The target is a steroid delta-isomerase from Pseudomonadota, an enzyme of the kind that shifts a double bond within a steroid. The site is a mostly helical surface with neighboring loops and strands, where nonpolar patches lie among charged side chains.

Target sequence: MRVEAEQLEAKGVAAQQIVQTQLDAYNSKDVVAWLATYADDAAQYSLEGEIIARDKAQMAANMVSRFAEPDLHATLLSRHSYDNVVIDHERVTRNFPEGPGTIEMLCIYLIEQGLIARASFKLFNKRFTPR

The starting design is a 64-residue minibinder: QKYNYIPALRKLYKKVIKELEDQLRRKRGALSPKKRRTIKSVIRLLKKNMKNIPKVADPDDRSF

Predicted starting complex, target first:
Amino acid sequence: MRVEAEQLEAKGVAAQQIVQTQLDAYNSKDVVAWLATYADDAAQYSLEGEIIARDKAQMAANMVSRFAEPDLHATLLSRHSYDNVVIDHERVTRNFPEGPGTIEMLCIYLIEQGLIARASFKLFNKRFTPR
Amino acid sequence: QKYNYIPALRKLYKKVIKELEDQLRRKRGALSPKKRRTIKSVIRLLKKNMKNIPKVADPDDRSF
Repeated sequence: MRVEAEQLEAKGVAAQQIVQTQLDAYNSKDVVAWLATYADDAAQYSLEGEIIARDKAQMAANMVSRFAEPDLHATLLSRHSYDNVVIDHERVTRNFPEGPGTIEMLCIYLIEQGLIARASFKLFNKRFTPR
Repeated sequence: QKYNYIPALRKLYKKVIKELEDQLRRKRGALSPKKRRTIKSVIRLLKKNMKNIPKVADPDDRSF
């Protein structure tokens, strides 16, 4: 009983740590470090099930473009883990084509073998900086 | 203008490609065949996109 609880807690801590590593790489705009947090055959999806990036090559290409935004920053609002699943709520500062602003994200990460095997995203509360 | 510009984007492409090519060189025997194939596919796509930067400067907003 207590040994099982300790092992589950340790698994949850390890899962949260790889997701934190991804977030730190994101905020450092480090594409290679960010990409390394994903498993070799990982993919990214919308919450609705649409493919956002089918492989790491598409992930890297998307992140090169995203990391070129001068004001890019993801603020972690909350994080919860359930076994090998990590759920982040973030607010991201962006340089949108329409102008600077923020958008919030619900991020669901499936962790397998210490890496992100799949990620799903829901974007909401897009807001532009007032004039 | 607060948006990303082509010079900054090109610099980032070059930086990432160089870092990945360096990994292939330095970690020759330490990388699995699958991981090497993955890194090569990333490099290939990034080099392709760098040639067409105006077309790839508008990424999908539905993701991270």

All structures and outcomes here are computed, and none is measured. The binder's first helix lies along the target's Val31, Val32, Val64, Phe67 and Ala68, and its second covers target residues from Lys56 to Ala61. Its tail ends in Phe64, which reaches the target's Tyr26, Met105 and Phe121. Each variant is compared with the working design, the best so far, and all mutations are in the binder.

The first variant has histidine in place of Tyr3 and methionine in place of Leu9, and the modelled interface deteriorates sharply. Tyr3, in the opening loop, only grazes the target's Pro70, while Leu9 in the first helix rests on the target's Val64 and Ala68. Flexible methionine may fit that patch less well, but the variant has no reliable pose and either mutation could be responsible.

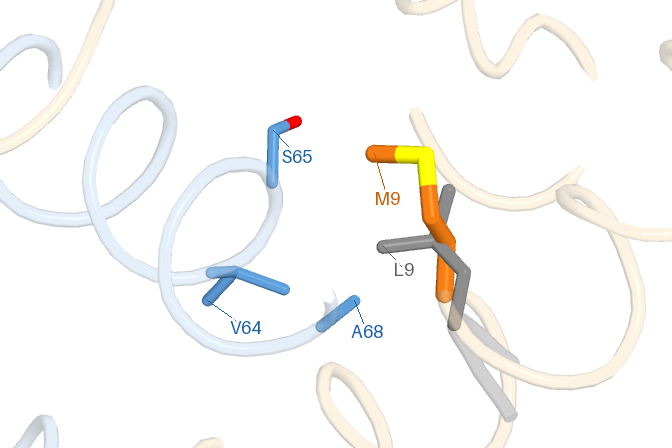
Methionine (new, orange) in place of Leu9 (old, gray), overlaid on the earlier pose beside the target's Val64, Ser65 and Ala68 (blue). The close-ups each come from a single predicted structure, whose polar contacts are dashed; the text goes by what most predictions agree on, which may be fewer bonds.

With glutamate in place of Tyr3 and valine in place of Arg62, the modelled interface again deteriorates greatly. Arg62 in the tail forms a salt bridge with the target's Glu50, which valine cannot do. Both mutations make the binder more negative, possibly a drawback near this acidic residue, though no dependable pose emerges to confirm it.

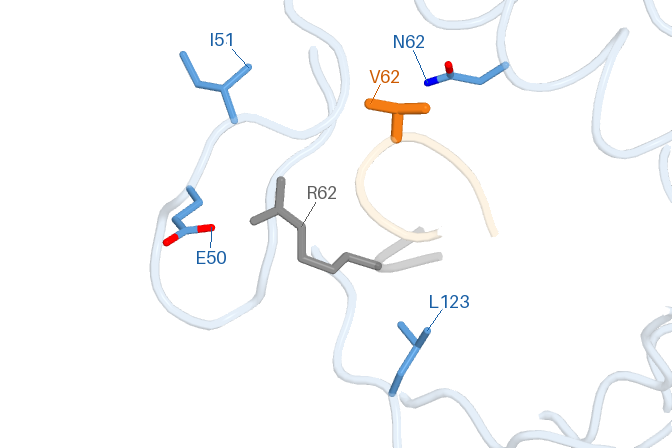
Valine in place of Arg62, overlaid on the earlier pose near the target's Glu50 and Ile51.

Leucine in place of Lys2 and isoleucine in place of Phe64 leave the modelled interface about the same. Position 2 has no lasting contact either way. Isoleucine keeps the backbone hydrogen bonds to the target's Tyr26 and Arg66 and still meets Met105 and Phe121, trading the target's Gln22 for Trp34 and Met63. This pocket apparently accepts an aliphatic side chain as readily as a ring.

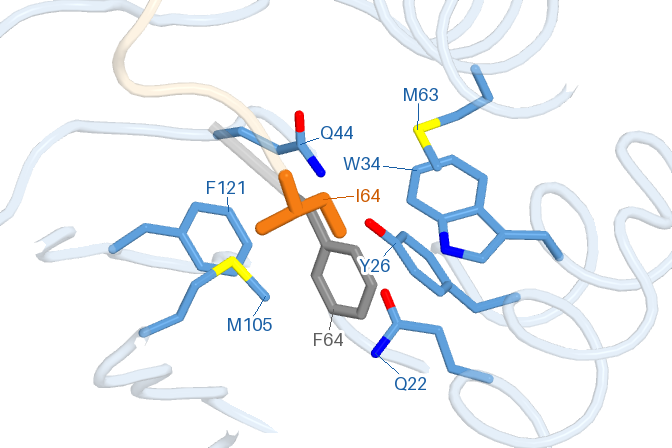
Isoleucine in place of Phe64, among the target's Tyr26, Trp34, Met63, Met105 and Phe121.

Aspartate in place of Tyr13, with tyrosine in place of Val42, makes the modelled interface deteriorate severely, and the binder finds no convincing pose. Tyr13 covers the target's Val64, a poor neighbor for a charge. Val42, in the second helix, nestles against the target's Leu35, Lys56 and Ala57, where a ring may not fit.

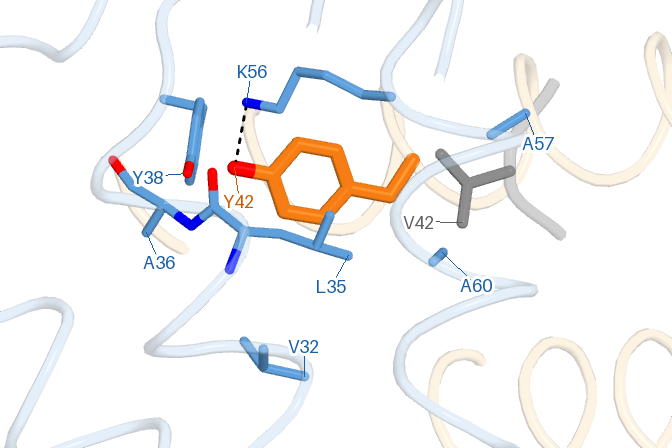
Tyrosine in place of Val42, near the target's Leu35, Lys56 and Ala57.

The next variant carries leucine in place of Asn4 and phenylalanine in place of Leu20, and the modelled interface holds level. Position 4 stays out of steady contact. In the first helix, phenylalanine keeps leucine's contact with the target's Val32 and reaches Leu35 too, while the binder's Val42 loses touch with the target's Leu35 and Lys56. The packing seems to be redistributed without net benefit.

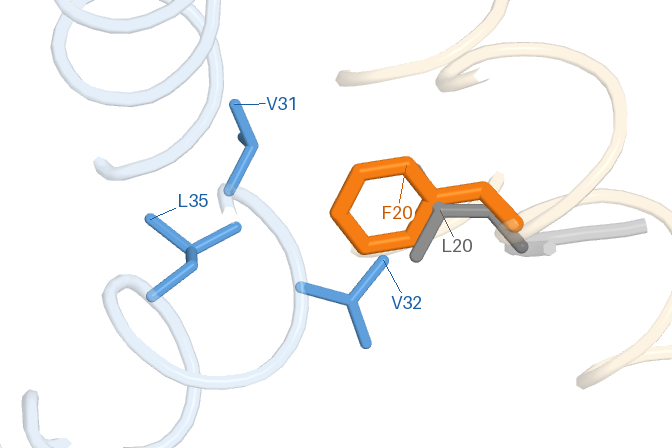
Phenylalanine in place of Leu20, beside the target's Val31, Val32 and Leu35.

A large deterioration of the modelled interface follows from aspartate in place of Thr38 and methionine in place of Ser41. In the second helix, Thr38 leans on the target's Lys56 and Ser41 just brushes the target's Ala57. Aspartate might pair with the lysine, but could also be repelled by the target's Asp40, and methionine adds bulk. With no credible pose, these remain guesses.

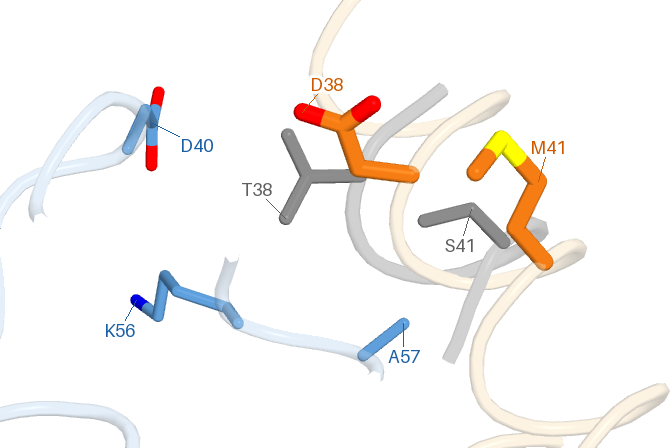
Aspartate in place of Thr38 and methionine in place of Ser41, near the target's Asp40, Lys56 and Ala57.

Given methionine in place of Tyr3 and phenylalanine in place of Glu19, the modelled interface deteriorates steeply and the pose becomes uncertain. Glu19, in the first helix, touches the target's Val32 and sits near its like-charged Asp30, so removing the charge might be expected to help. The ring may be too large, or Tyr3 may matter more than its faint contact suggests.

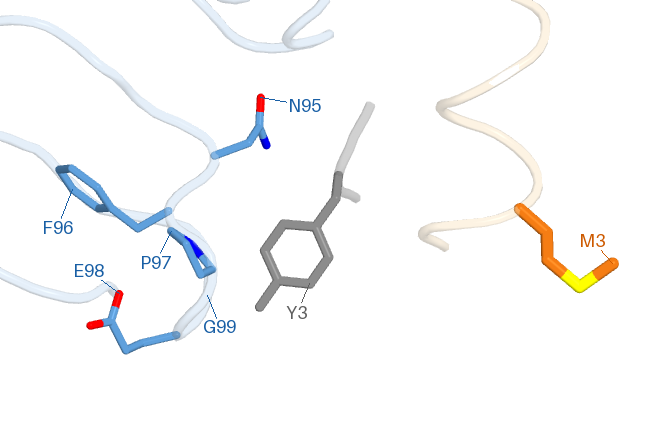
Methionine in place of Tyr3, overlaid on the earlier pose near the target's Asn95, Phe96 and Pro97.

Isoleucine in place of Leu9 and arginine in place of Leu20 cause the modelled interface to deteriorate drastically, with no settled pose. The leucines cover nonpolar spots on the target, Val64 and Ala68 for the former and Val32 for the latter. Isoleucine branches closer to the backbone and arginine brings a charge, so either could disturb the seating of the first helix.

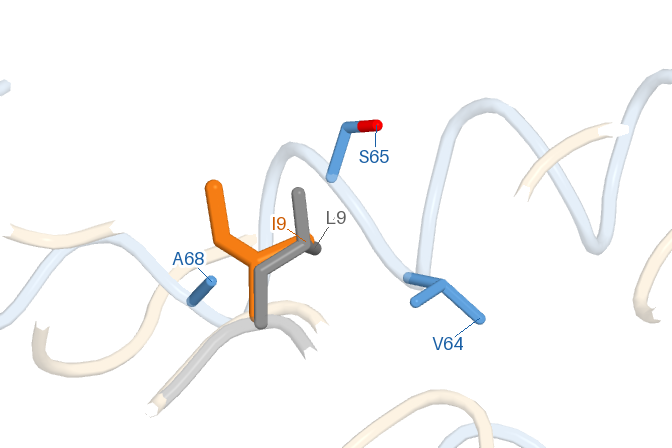
Isoleucine in place of Leu9, overlaid on the earlier pose by the target's Val64, Ser65 and Ala68.

The modelled interface also deteriorates heavily with phenylalanine in place of Tyr13 and tyrosine in place of Lys35. Phenylalanine drops only a hydroxyl from the ring that lies on the target's Val64. Tyrosine, in the second helix, cannot make Lys35's salt bridge to the target's Asp40. The lost charge is the likelier cause, although there is no trustworthy pose to inspect.

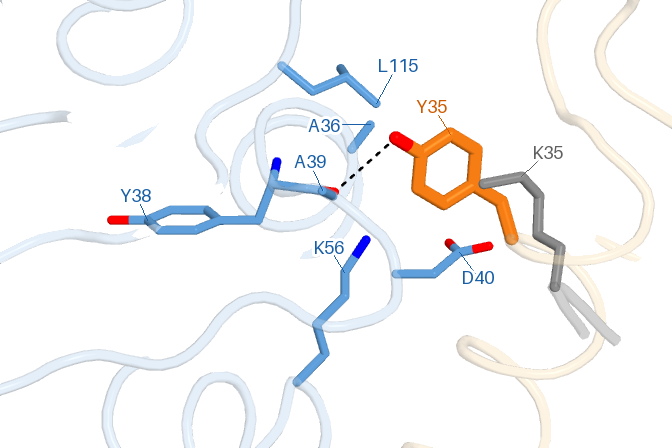
Tyrosine in place of Lys35, near the target's Tyr38, Ala39 and Asp40.

With leucine in place of Lys34 and alanine in place of Arg62, the modelled interface deteriorates. Leucine, in the second helix, still touches the target's Asp40 but gives up the salt bridge to its Asp41. Alanine loses the bridge to the target's Glu50 and only skims Ile52. A new backbone hydrogen bond from the binder's Ser63 to the target's Arg94 apparently fails to compensate.

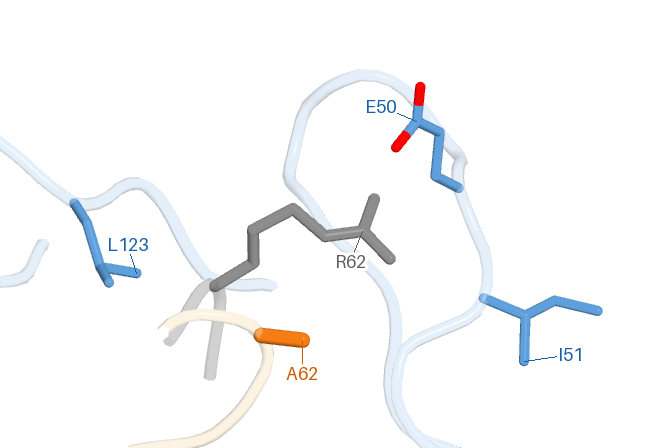
Alanine in place of Arg62, near the target's Glu50, Ile51 and Leu123.

With alanine in place of Val16 and glutamine in place of Glu19, the modelled interface improves. Alanine retains the contact with the target's Val31, and glutamine stays on its Val32 without setting a negative charge beside Asp30. Along the same helix, the binder's Ala8 and Leu12 gain contact with the target's Ala68, while Leu12 leaves the target's Val64. Relieved repulsion and a reseated helix may both contribute. This becomes the working design.

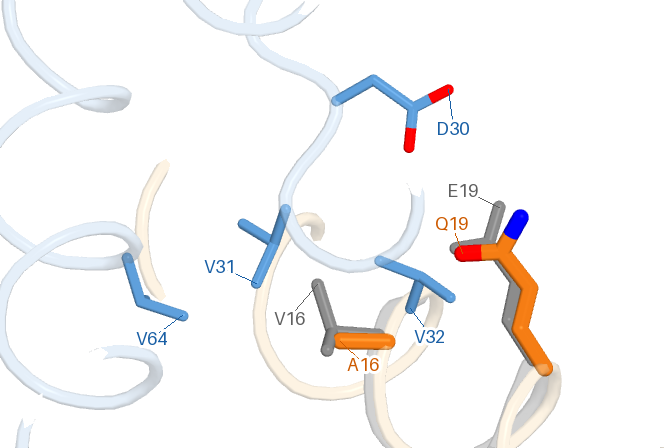
Alanine in place of Val16 and glutamine in place of Glu19, by the target's Asp30, Val31 and Val32.

Valine in place of Thr38 and leucine in place of Phe64 come next, and the modelled interface improves again. Valine swaps threonine's hydroxyl for a methyl, which may better suit the hydrocarbon stem of the target's Lys56. In the pocket, leucine keeps the target's Met105 and Phe121 and the backbone hydrogen bond to Arg66. It gains the target's Trp34 but loses Ile52, Leu123 and the bond to Tyr26. Neither mutation can be credited alone, and both join the working design.

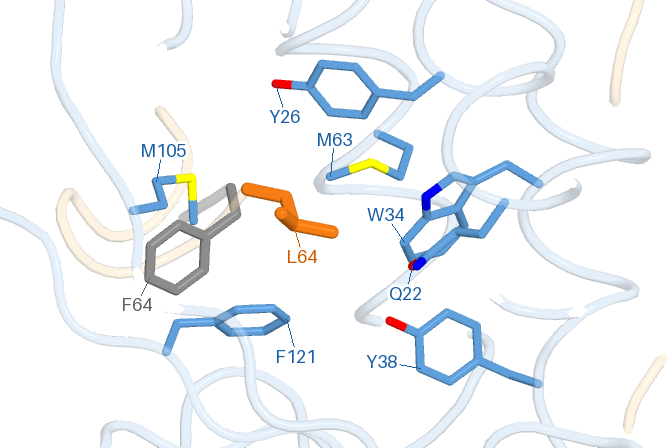
Leucine in place of Phe64, among the target's Tyr26, Trp34, Met105 and Phe121.

Phenylalanine in place of Ala8 and phenylalanine in place of Val42 make the modelled interface deteriorate badly, leaving no believable pose. Ala8 sits against the target's Ala68, and Val42 against its Leu35, Lys56 and Ala57. Rings at such close contacts could push the helices off the surface.

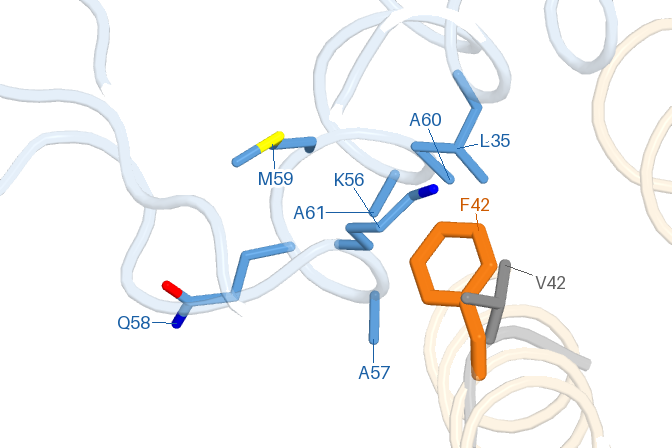
Phenylalanine in place of Val42, overlaid on the earlier pose near the target's Leu35, Lys56, Ala57 and Ala60.

Tryptophan in place of Val42 and arginine in place of Pro59 likewise bring a major deterioration of the modelled interface. Pro59 holds the tail against the target's Asn62, Ser65 and Arg66, and arginine would loosen the backbone while approaching a like charge. No firm pose results, as with the other rings at position 42, which suggests crowding there.

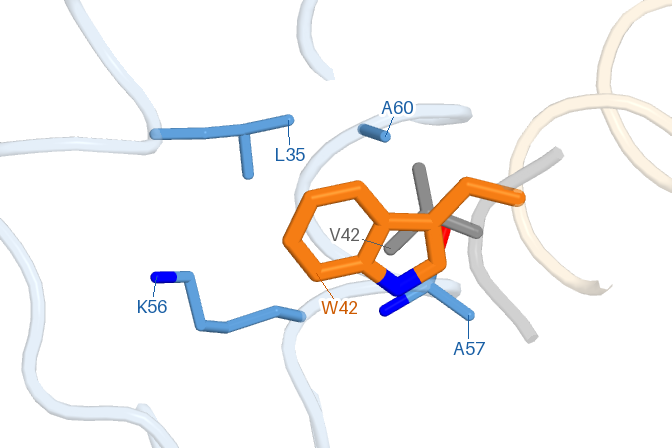
Tryptophan in place of Val42, beside the target's Leu35, Lys56, Ala57 and Ala60.

With valine in place of Leu12 and alanine in place of Gln19, the modelled interface deteriorates sharply. Valine still meets the target's Phe67 and Ala68 and adds its Val64, but alanine hardly reaches the target's Val32. The salt bridge from the binder's Lys34 to the target's Asp41 also disappears. Shorter side chains may pack less snugly, though the contacts only partly explain so large a drop.

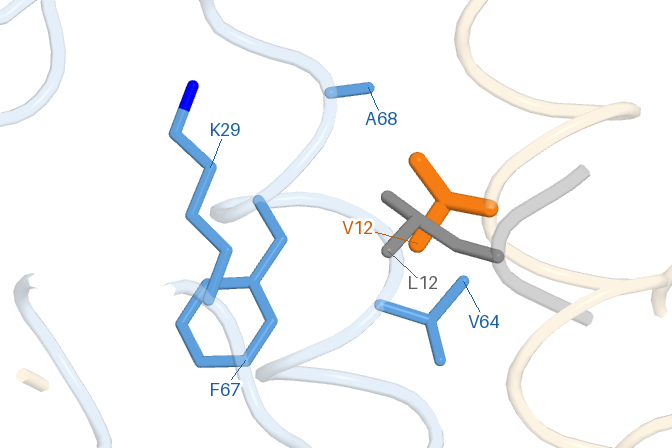
Valine in place of Leu12, near the target's Val64, Phe67 and Ala68.

Valine in place of Leu9 and isoleucine in place of Pro59 also make the modelled interface deteriorate. Valine keeps the target's Ala68 but falls short of its Val64, and isoleucine keeps the target's Ser65 but loses Asn62 and Arg66. The thinner packing seems to outweigh a regained salt bridge between the binder's Asp61 and the target's Arg94.

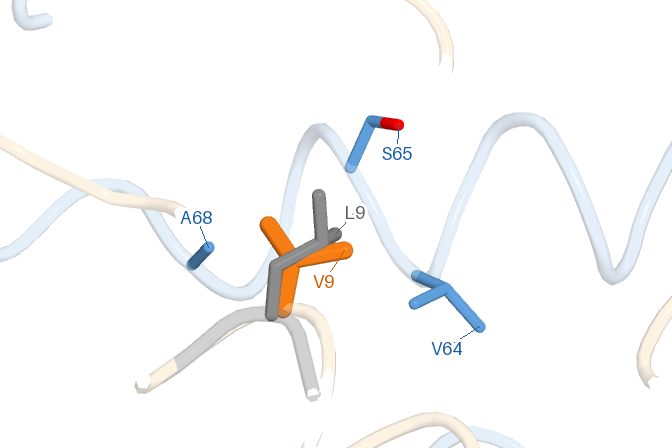
Valine in place of Leu9, by the target's Val64, Ser65 and Ala68.

The modelled interface deteriorates with serine in place of Ala8 and glycine in place of Ala16. Serine remains on the target's Ala68, while glycine loses the target's Val31 and scarcely meets Val32. Both favor a helix less than alanine does, which may add to the cost of the missing methyl.

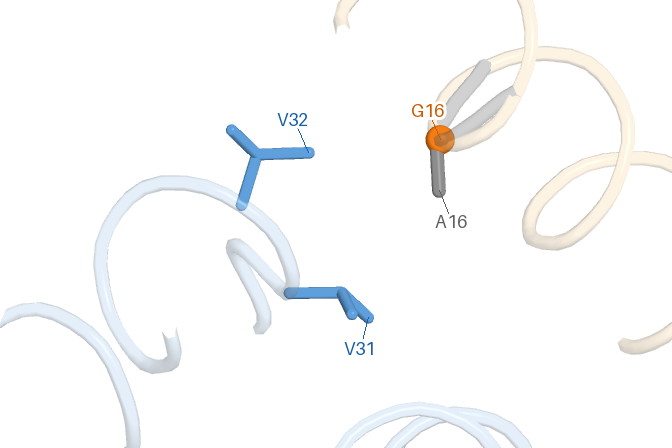
Glycine in place of Ala16, near the target's Val31 and Val32.

Methionine in place of Tyr5 and serine in place of Leu64 leave the modelled interface essentially unchanged. In the opening loop, methionine keeps the target's Ala68 but loses Glu69 and Pro70, and serine makes no stable contact at all. The contacts do not explain the result, but it hints that filling the pocket is optional. The working design stays as it is.

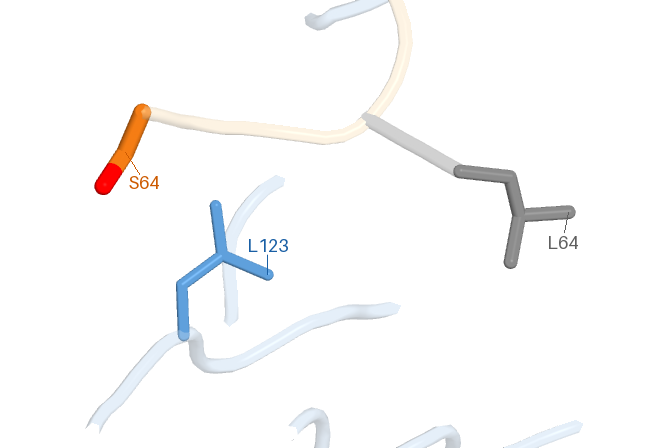
Serine in place of Leu64, with the old binder overlaid on the new pose near the target's Leu123.

The best design overall carries Ala16, Gln19, Val38 and Leu64, and its interface is confidently predicted and better than the starting one: QKYNYIPALRKLYKKAIKQLEDQLRRKRGALSPKKRRVIKSVIRLLKKNMKNIPKVADPDDRSL

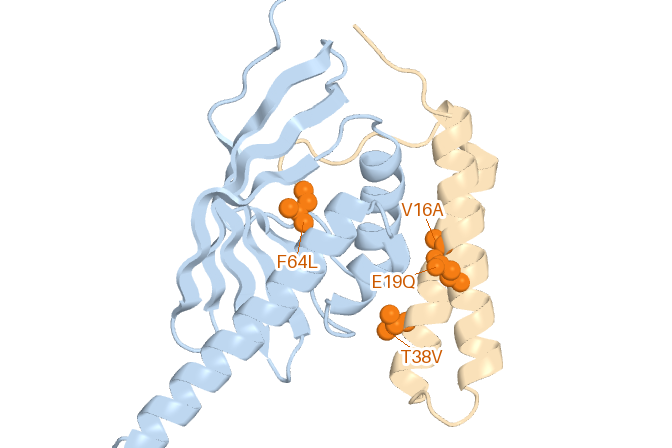
The final complex, with the target pale blue, the binder pale orange and the side chains that differ from the start as orange spheres.

The predictions favor a binder whose helices lay well-fitted nonpolar side chains on this target, though the paired mutations make each position's role an inference. In the first helix, that means Leu9, Leu12 and Tyr13 over the target's Val64, Phe67 and Ala68, alanines at 8 and 16, and a nonpolar residue at 20. Neutral glutamine suits position 19, near the target's Asp30. In the second helix, compact valines at 38 and 42 suit the surface around the target's Lys56, with Leu45 and Leu46 alongside.

The predictions also favor keeping the binder's Lys34, Lys35 and Arg62 opposite the target's Asp41, Asp40 and Glu50, and Pro59 against its Ser65 and Arg66. Binder position 64 appears tolerant, with leucine in the best design. The changes to avoid are rings at 42, shorter or reshaped side chains at 9, glycine at 16, charges on the nonpolar patches and loss of the salt bridges. Tyr3 is best kept too, since every variant that replaces it loses a reliable pose.